Interviewer: The target is bacterial TsaE, a tRNA threonylcarbamoyladenosine biosynthesis protein.

Target sequence: MVKMSWEVEMRSESETKELASGLAQKLSGGEVICLFGELGSGKTTFVQGLAEGLGISVTVVSPTFTLVREYFGRLNLFHVDAYRLNGLSAEEIHRQIGLLDYMERNGVVVIEWADLIADALPKERLDIIFEHTENGRLIRFVPRSEFYEGLVDALFRKGDE

Starting binder sequence: MEELLEAGLDFVDRMRDKYAGREIVAPMEYDPDENALTVYVWFADDPNRDPIVTLRIVKPREQ

Predicted complex (target, then binder):
């Protein structure tokens, strides 16, 4: 099934955070959001914006050494950094960090470096792809289900509700 | 294309609400090869016409 995708160019970290905060306001819990892109492409900035939109007041940092950080706001945010999980099987990943457990909780799972654990990702998810451009950053929203298509549609078409 | 245009017009309406009090200009470009609509938004009083947002909506053709 071919789904509509949305691409937006960001000129600053502030714009990236504002977009992510807008998405956070539309989350209801249980979402899995997978972030793709090179180092410095805006992934962690986007997670910071999600946290702000969920009312999380502590500074979000990449959980490189702890693998997963849990933050508490309107919804719980489980921030996963898959960089150090490269080379593990899906079974090992679920066993080592309890990824299935986080996905079953009524919070939001955000995975940086998600391409490194592609075999462990659920089929129904939201993929967000970050790329560098001449003028800034390009962010592409790629929903992998009708639920996520509706979520992204609401982000860009309805916004204020 | 009808779906893309409707989405683009809704986005422009949202931008007019977001920036109420300043006039915006929002031309659209359609790429039939990629079935994609691009919306450029800038303030009407900006002599440089620097976009404050550029949005591209893509609906890939089946097969």
């Amino acid at each position: 099934m071919v789904k509509m995708s949305w691409e937006v160019e960001m000129r600053s970290e502030s714009e990236t955070k504002e977009l992510a905060s807008g998405l956070a306001q539309k989350l209801s819990g249980g979402e899995v959001i997978c972030l793709f892109g090179e180092l410095g492409s805006g992934k962690t900035t986007f997670v910071q914006g999600l946290a702000e939109g969920l009312g999380i007041s502590v500074t979000v940092v990449s959980p490189t050494f702890t693998l997963v950080r849990e933050y508490f706001g309107r919804l719980n945010l489980f921030h996963v950094d898959a960089y150090r999980l490269n080379g593990l099987s899906a079974e090992e990943i679920h066993r080592q960090i309890g990824l299935l457990d986080y996905m079953e909780r009524n919070g939001v799972v955000v995975i940086e470096w998600a391409d490194l654990i592609a075999d462990a990702l659920p089929k129904e998810r939201l993929d967000i792809i970050f790329e560098h451009t001449e003028n800034g950053r390009l962010i592409r929203f790629v929903p992998r289900s009708e639920f996520y298509e509706g979520l992204v549609d609401a982000l860009f078409r309805k916004g204020d509700e | 294309m009808e779906e893309l245009l409707e989405a683009g017009l809704d986005f422009v309406d949202r931008m007019r609400d977001k920036y109420a009090g300043r006039e915006i200009v929002a031309p659209m470009e359609y790429d039939p090869d990629e079935n994609a609509l691009t919306v450029y938004v800038w303030f009407a009083d900006d002599p440089n016409r620097d976009p404050i947002v550029t949005l591209r909506i893509v609906k890939p053709r089946e097969q």

All structures and binding effects here come from computed models of the complex, not from measurements.

What do the binder substitutions E6R and R14E do together?

Designer: Both sit in helix 1, where E6 grazes target R157, and R14 lies along target residues 156 to 159, hydrogen bonding to the backbone of target L155 and F156. Predicted affinity is far lower, so the start remains our reference, the design to beat. The variant has no reliable pose, and I cannot separate the two charge reversals.

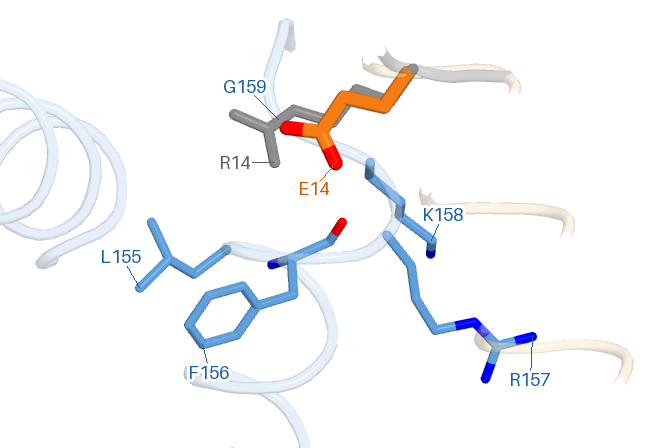
R14E overlaid on the reference pose, with the old side chain gray, the new one orange and target L155 to G159 blue. Only one of the repeated predictions is pictured each time, with dashes for its possible hydrogen bonds; the text goes by what most predictions agree on, which may be fewer bonds.

Interviewer: What about E3R with R56K?

Designer: E3, in helix 1, rests on target M4, while R56, in strand 3, has packing, a salt bridge and a backbone hydrogen bond with target E7. The calculation favors this variant, which becomes the reference. R3 keeps the M4 contact and adds a salt bridge to target E149, while K56 keeps only the backbone bond. The new charge pair may outweigh the lost one.

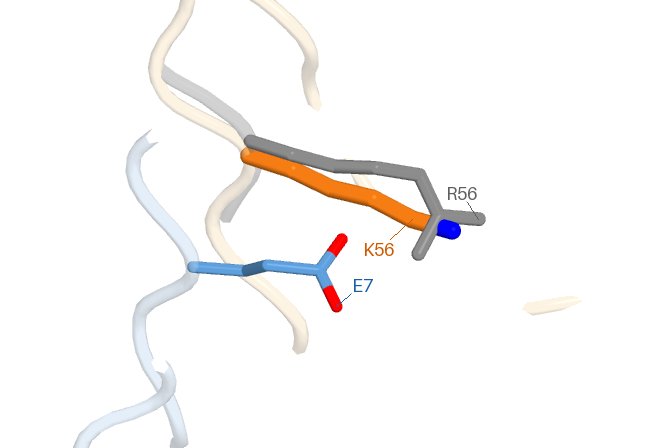
R56K beside target E7.

Interviewer: And L55F with E62I?

Designer: L55, in strand 3, nestles against target W6, V8 and F156, and loop residue E62 brushes target V2. The pair is expected to reduce affinity. F55 has the same neighbors, while I62 makes no lasting contact. A ring may fit this hydrophobic patch less well, though either substitution could be responsible.

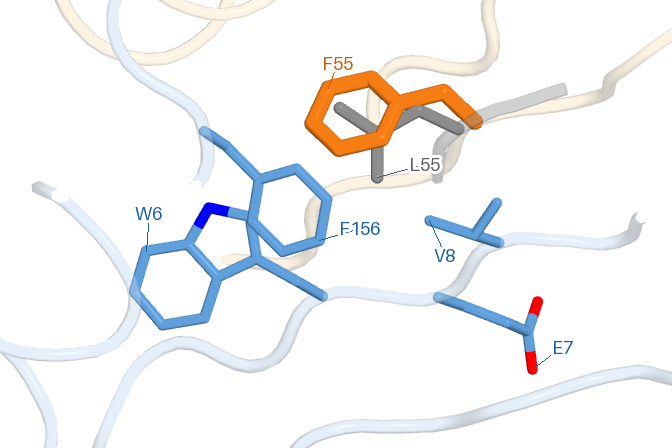
L55F among target W6, E7, V8 and F156.

Interviewer: What does R14E do alone?

Designer: In this reference, R14 touches target K158 and hydrogen bonds to the backbone of target R157. The variant is predicted to bind far more weakly and cannot be placed with confidence. Despite the positive side chains nearby, a carboxylate probably sits badly against backbone carbonyls and target F156.

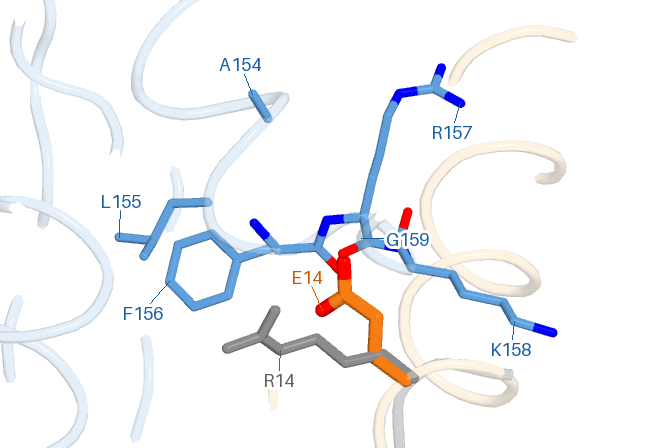
R14E overlaid on the reference pose near target A154 to G159.

Interviewer: How do D10E and F11Y fare?

Designer: In helix 1, D10 forms a salt bridge with target R157, and F11 leans on target F156. Predicted affinity is lower, and the pose is uncertain. The added hydroxyl may be unwelcome at a hydrophobic contact, but the longer acid could also matter.

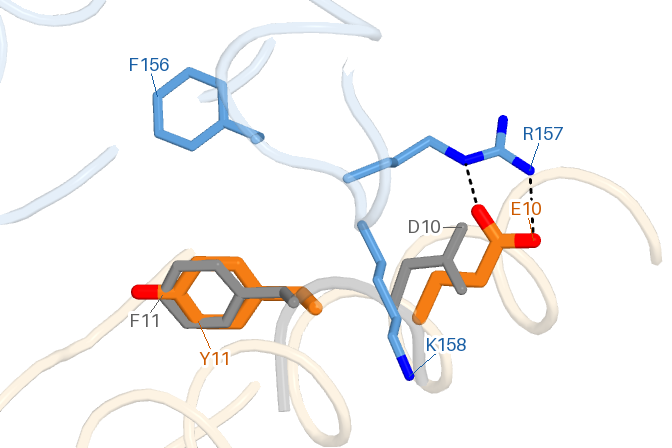
D10E and F11Y with target F156, R157 and K158.

Interviewer: And F11I with K18N?

Designer: F11 meets target F156, and K18, further along the helix, pairs with target E18. The calculation strongly disfavors this variant and gives no dependable pose. Removing both an aromatic contact and a salt bridge is a plausible cause.

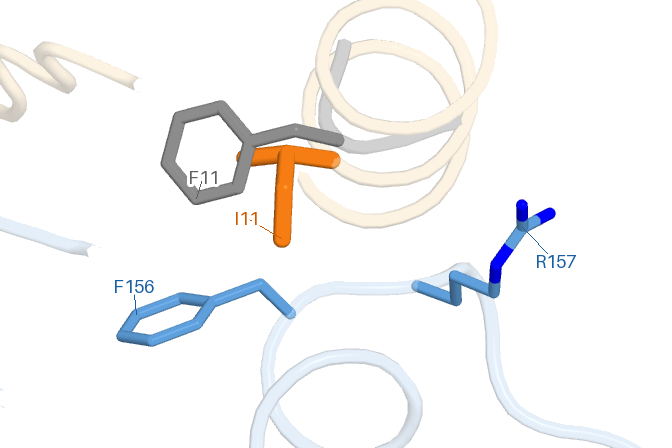
F11I overlaid on the reference pose beside target F156 and R157.

Interviewer: What happens with D10G?

Designer: D10 lies against target R157, pairing with its charge. The variant is predicted to bind much more tightly and becomes the reference. G10 only skims target F156, R157 and K158, while binder D17 now reaches K158. Removing the side chain may let the helix settle better, though the contacts hardly explain so large a gain.

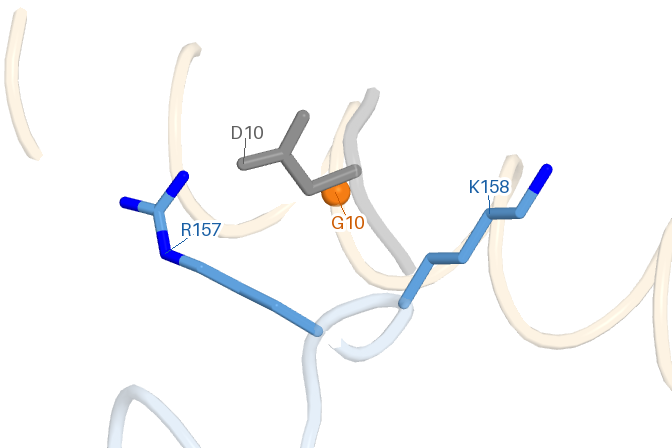
D10G beside target R157 and K158.

Interviewer: What about D13H with E62Y?

Designer: D13, in helix 1, touches target K158, and E62 now rests on target V2. This pair is disfavored by the calculation. H13 has no stable partner and Y62 scarcely reaches V2, so the cost may come from loosening either contact, including an acid's attraction to lysine.

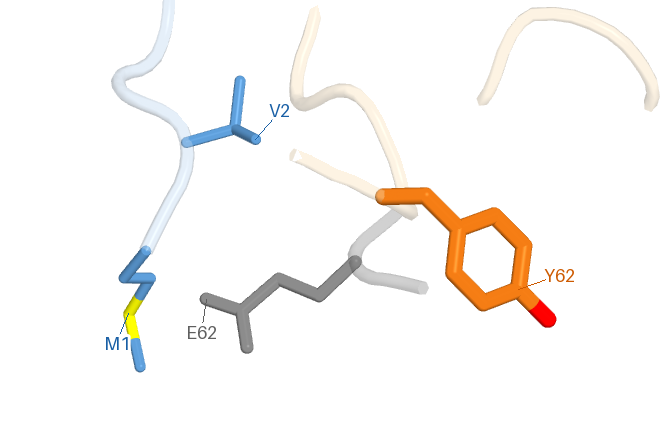
E62Y near target M1 and V2.

Interviewer: And D13K with V58I?

Designer: D13 contacts target K158, while V58, in strand 3, pairs its backbone with target S5. Weaker binding is predicted. I58 keeps that bond and touches target E7, but K13 finds no steady partner and binder D17 loses K158. Repulsion between the lysines could contribute.

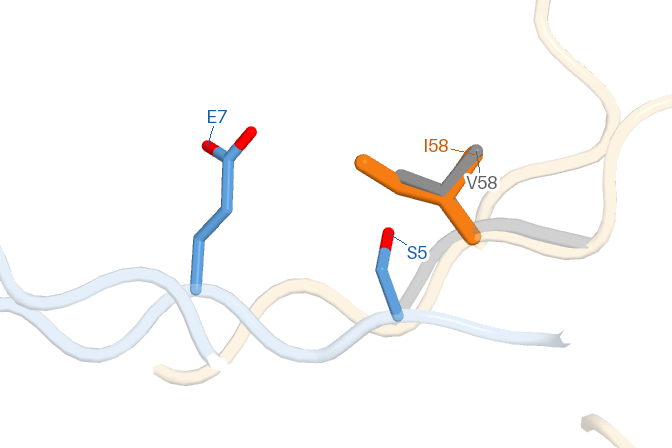
V58I with target S5 and E7.

Interviewer: How does V58Y compare with the reference?

Designer: V58 holds target S5 through its backbone, and tyrosine here is expected to reduce affinity. Y58 preserves the bond and adds packing against S5, so the contacts do not explain the result.

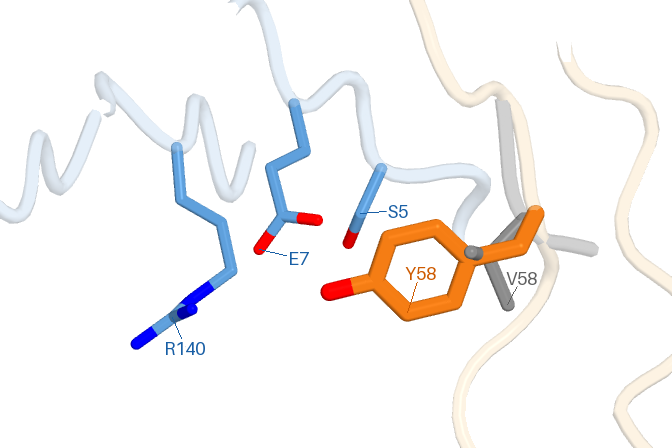
V58Y with target S5, E7 and R140.

Interviewer: What does R3E do?

Designer: R3 lies on target M4 and bridges to target E149. Predicted affinity falls sharply. E3 loses the bridge and hardly meets M4, while binder L55 and P60 lose target V8 and V2, respectively. This substitution isolates position 3 and suggests that a positive charge facing E149 matters.

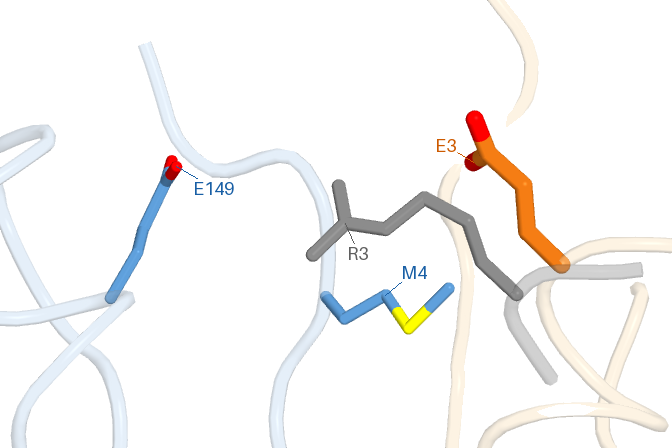
R3E beside target M4 and E149.

Interviewer: And F11L with L55M?

Designer: Both original residues touch target F156, and L55 also meets target W6 and V8. Much weaker binding is predicted, with no trustworthy pose. Both replacements are hydrophobic, so shape probably matters in this cluster too.

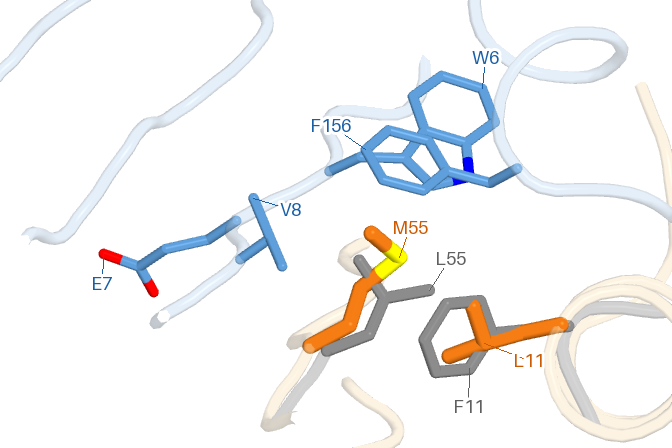
L55M and F11L overlaid on the reference pose with target W6, E7, V8 and F156.

Interviewer: What about P60D?

Designer: P60, in the loop after strand 3, sits against target V2. The calculation disfavors the substitution. D60 trades that packing for a backbone hydrogen bond with target K3, which may not compensate for proline's rigidity and nonpolar surface.

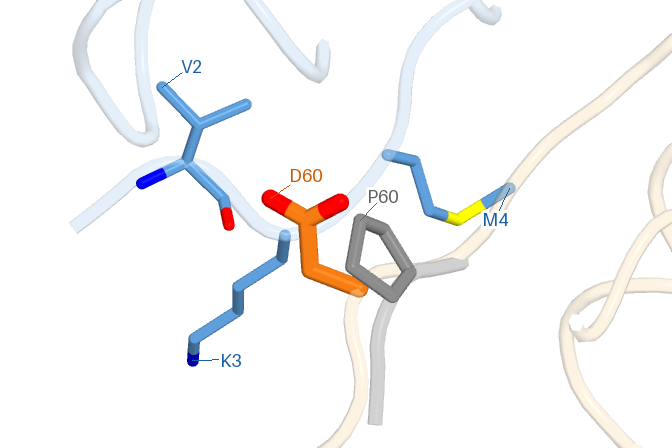
P60D near target V2, K3 and M4.

Interviewer: How about L4H with F11A?

Designer: L4, in helix 1, has only glancing contact with target M4, whereas F11 presses on target F156. Predicted affinity is much lower, and the model cannot settle on a pose. Losing the ring is a likely cause, although histidine might also disturb the binder's fold.

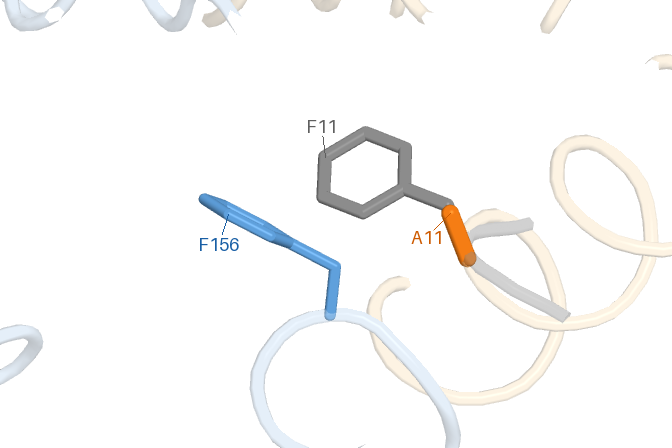
F11A overlaid on the reference pose beside target F156.

Interviewer: And R3E with T54A?

Designer: R3 engages target M4 and E149, and T54, in strand 3, shares a backbone hydrogen bond with target E9. The variant is strongly disfavored by the calculation and lacks a reliable pose. R3E alone already carries a large predicted cost, so the effect of T54A is unclear.

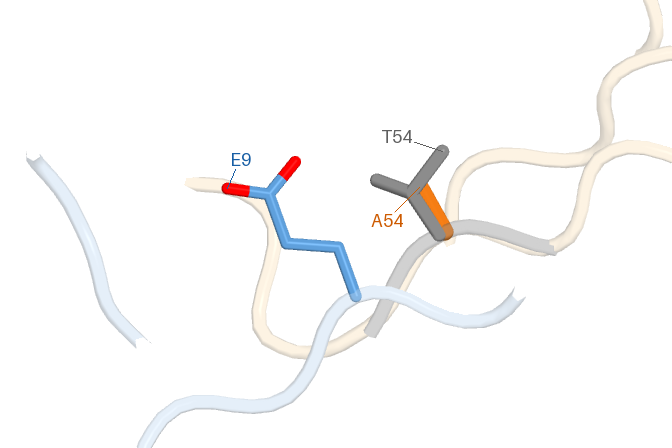
T54A overlaid on the reference pose beside target E9.

Interviewer: What do E6D and R14L do?

Designer: E6 just brushes target R157, while R14 lies across target F156, R157 and K158 and hydrogen bonds to the backbone of target L155. The pair is expected to enhance affinity, and this becomes the reference. D6 forms a salt bridge with R157, L14 keeps the packing, and binder F11 gains a backbone hydrogen bond with F156. Nonpolar packing seems sufficient at position 14, though neither substitution can take sole credit.

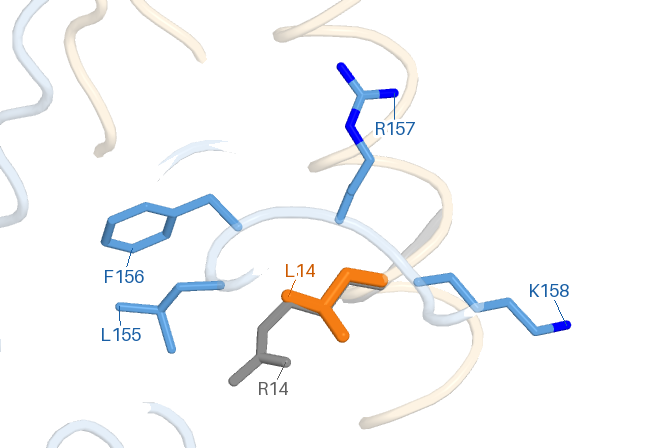
R14L with target L155, F156, R157 and K158.

Interviewer: And F11A with I57V?

Designer: F11 has both packing and a backbone bond with target F156, and I57, in strand 3, rests on target W6. The variant is predicted to bind far more weakly, and its placement is uncertain. Trimming both side chains probably leaves the hydrophobic interface underfilled.

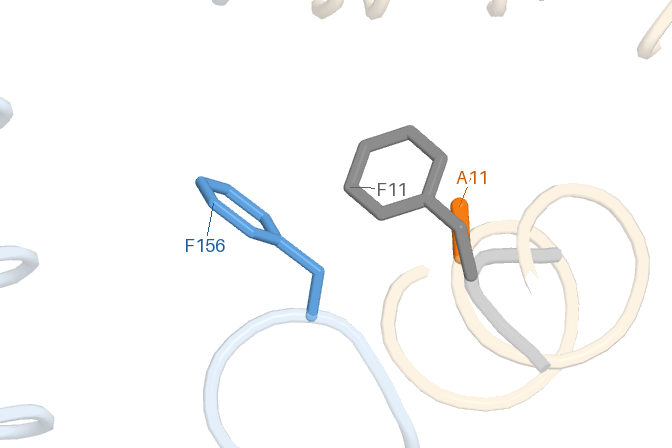
F11A overlaid on the reference pose near target F156.

Interviewer: Which design ranks highest overall?

Designer: The one carrying E3R, E6D, D10G, R14L and R56K. Its predicted affinity is far higher than the start's, and its interface is modelled with confidence.

Final sequence: MERLLDAGLGFVDLMRDKYAGREIVAPMEYDPDENALTVYVWFADDPNRDPIVTLKIVKPREQ

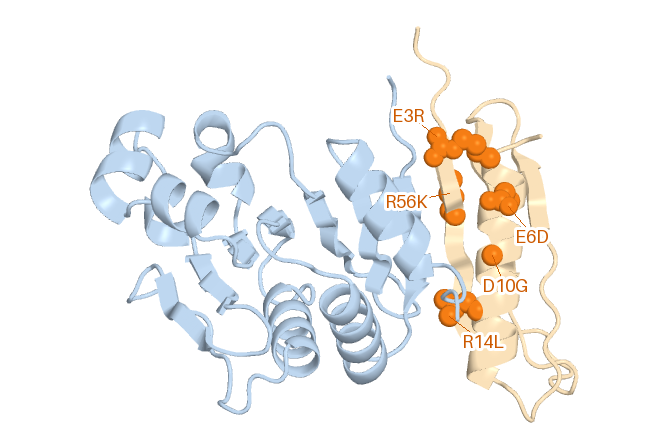
The final complex, with the target pale blue, the binder pale orange and side chains that differ from the start as orange spheres.

Interviewer: What does this target want from a binder?

Designer: The predictions favor a strand whose positions 54, 56 and 58 pair through the backbone with target E9, E7 and S5. Beside it, binder F11, L55 and I57 cover the hydrophobic patch of target W6, V8 and F156, with L14 extending the packing and P60 resting on target V2. Around that core, they favor complementary charges: binder R3 with target E149, D6 with target R157, K18 with target E18, and D13 and D17 near target K158. At binder position 10, glycine is preferred even to a salt-bridging aspartate.

They argue against glutamate at binder position 3 or 14, tyrosine at 58 and aspartate at 60. Every variant replacing F11, D13 or L55 is also disfavored, though each carries a second substitution, so the case for keeping those residues is less direct.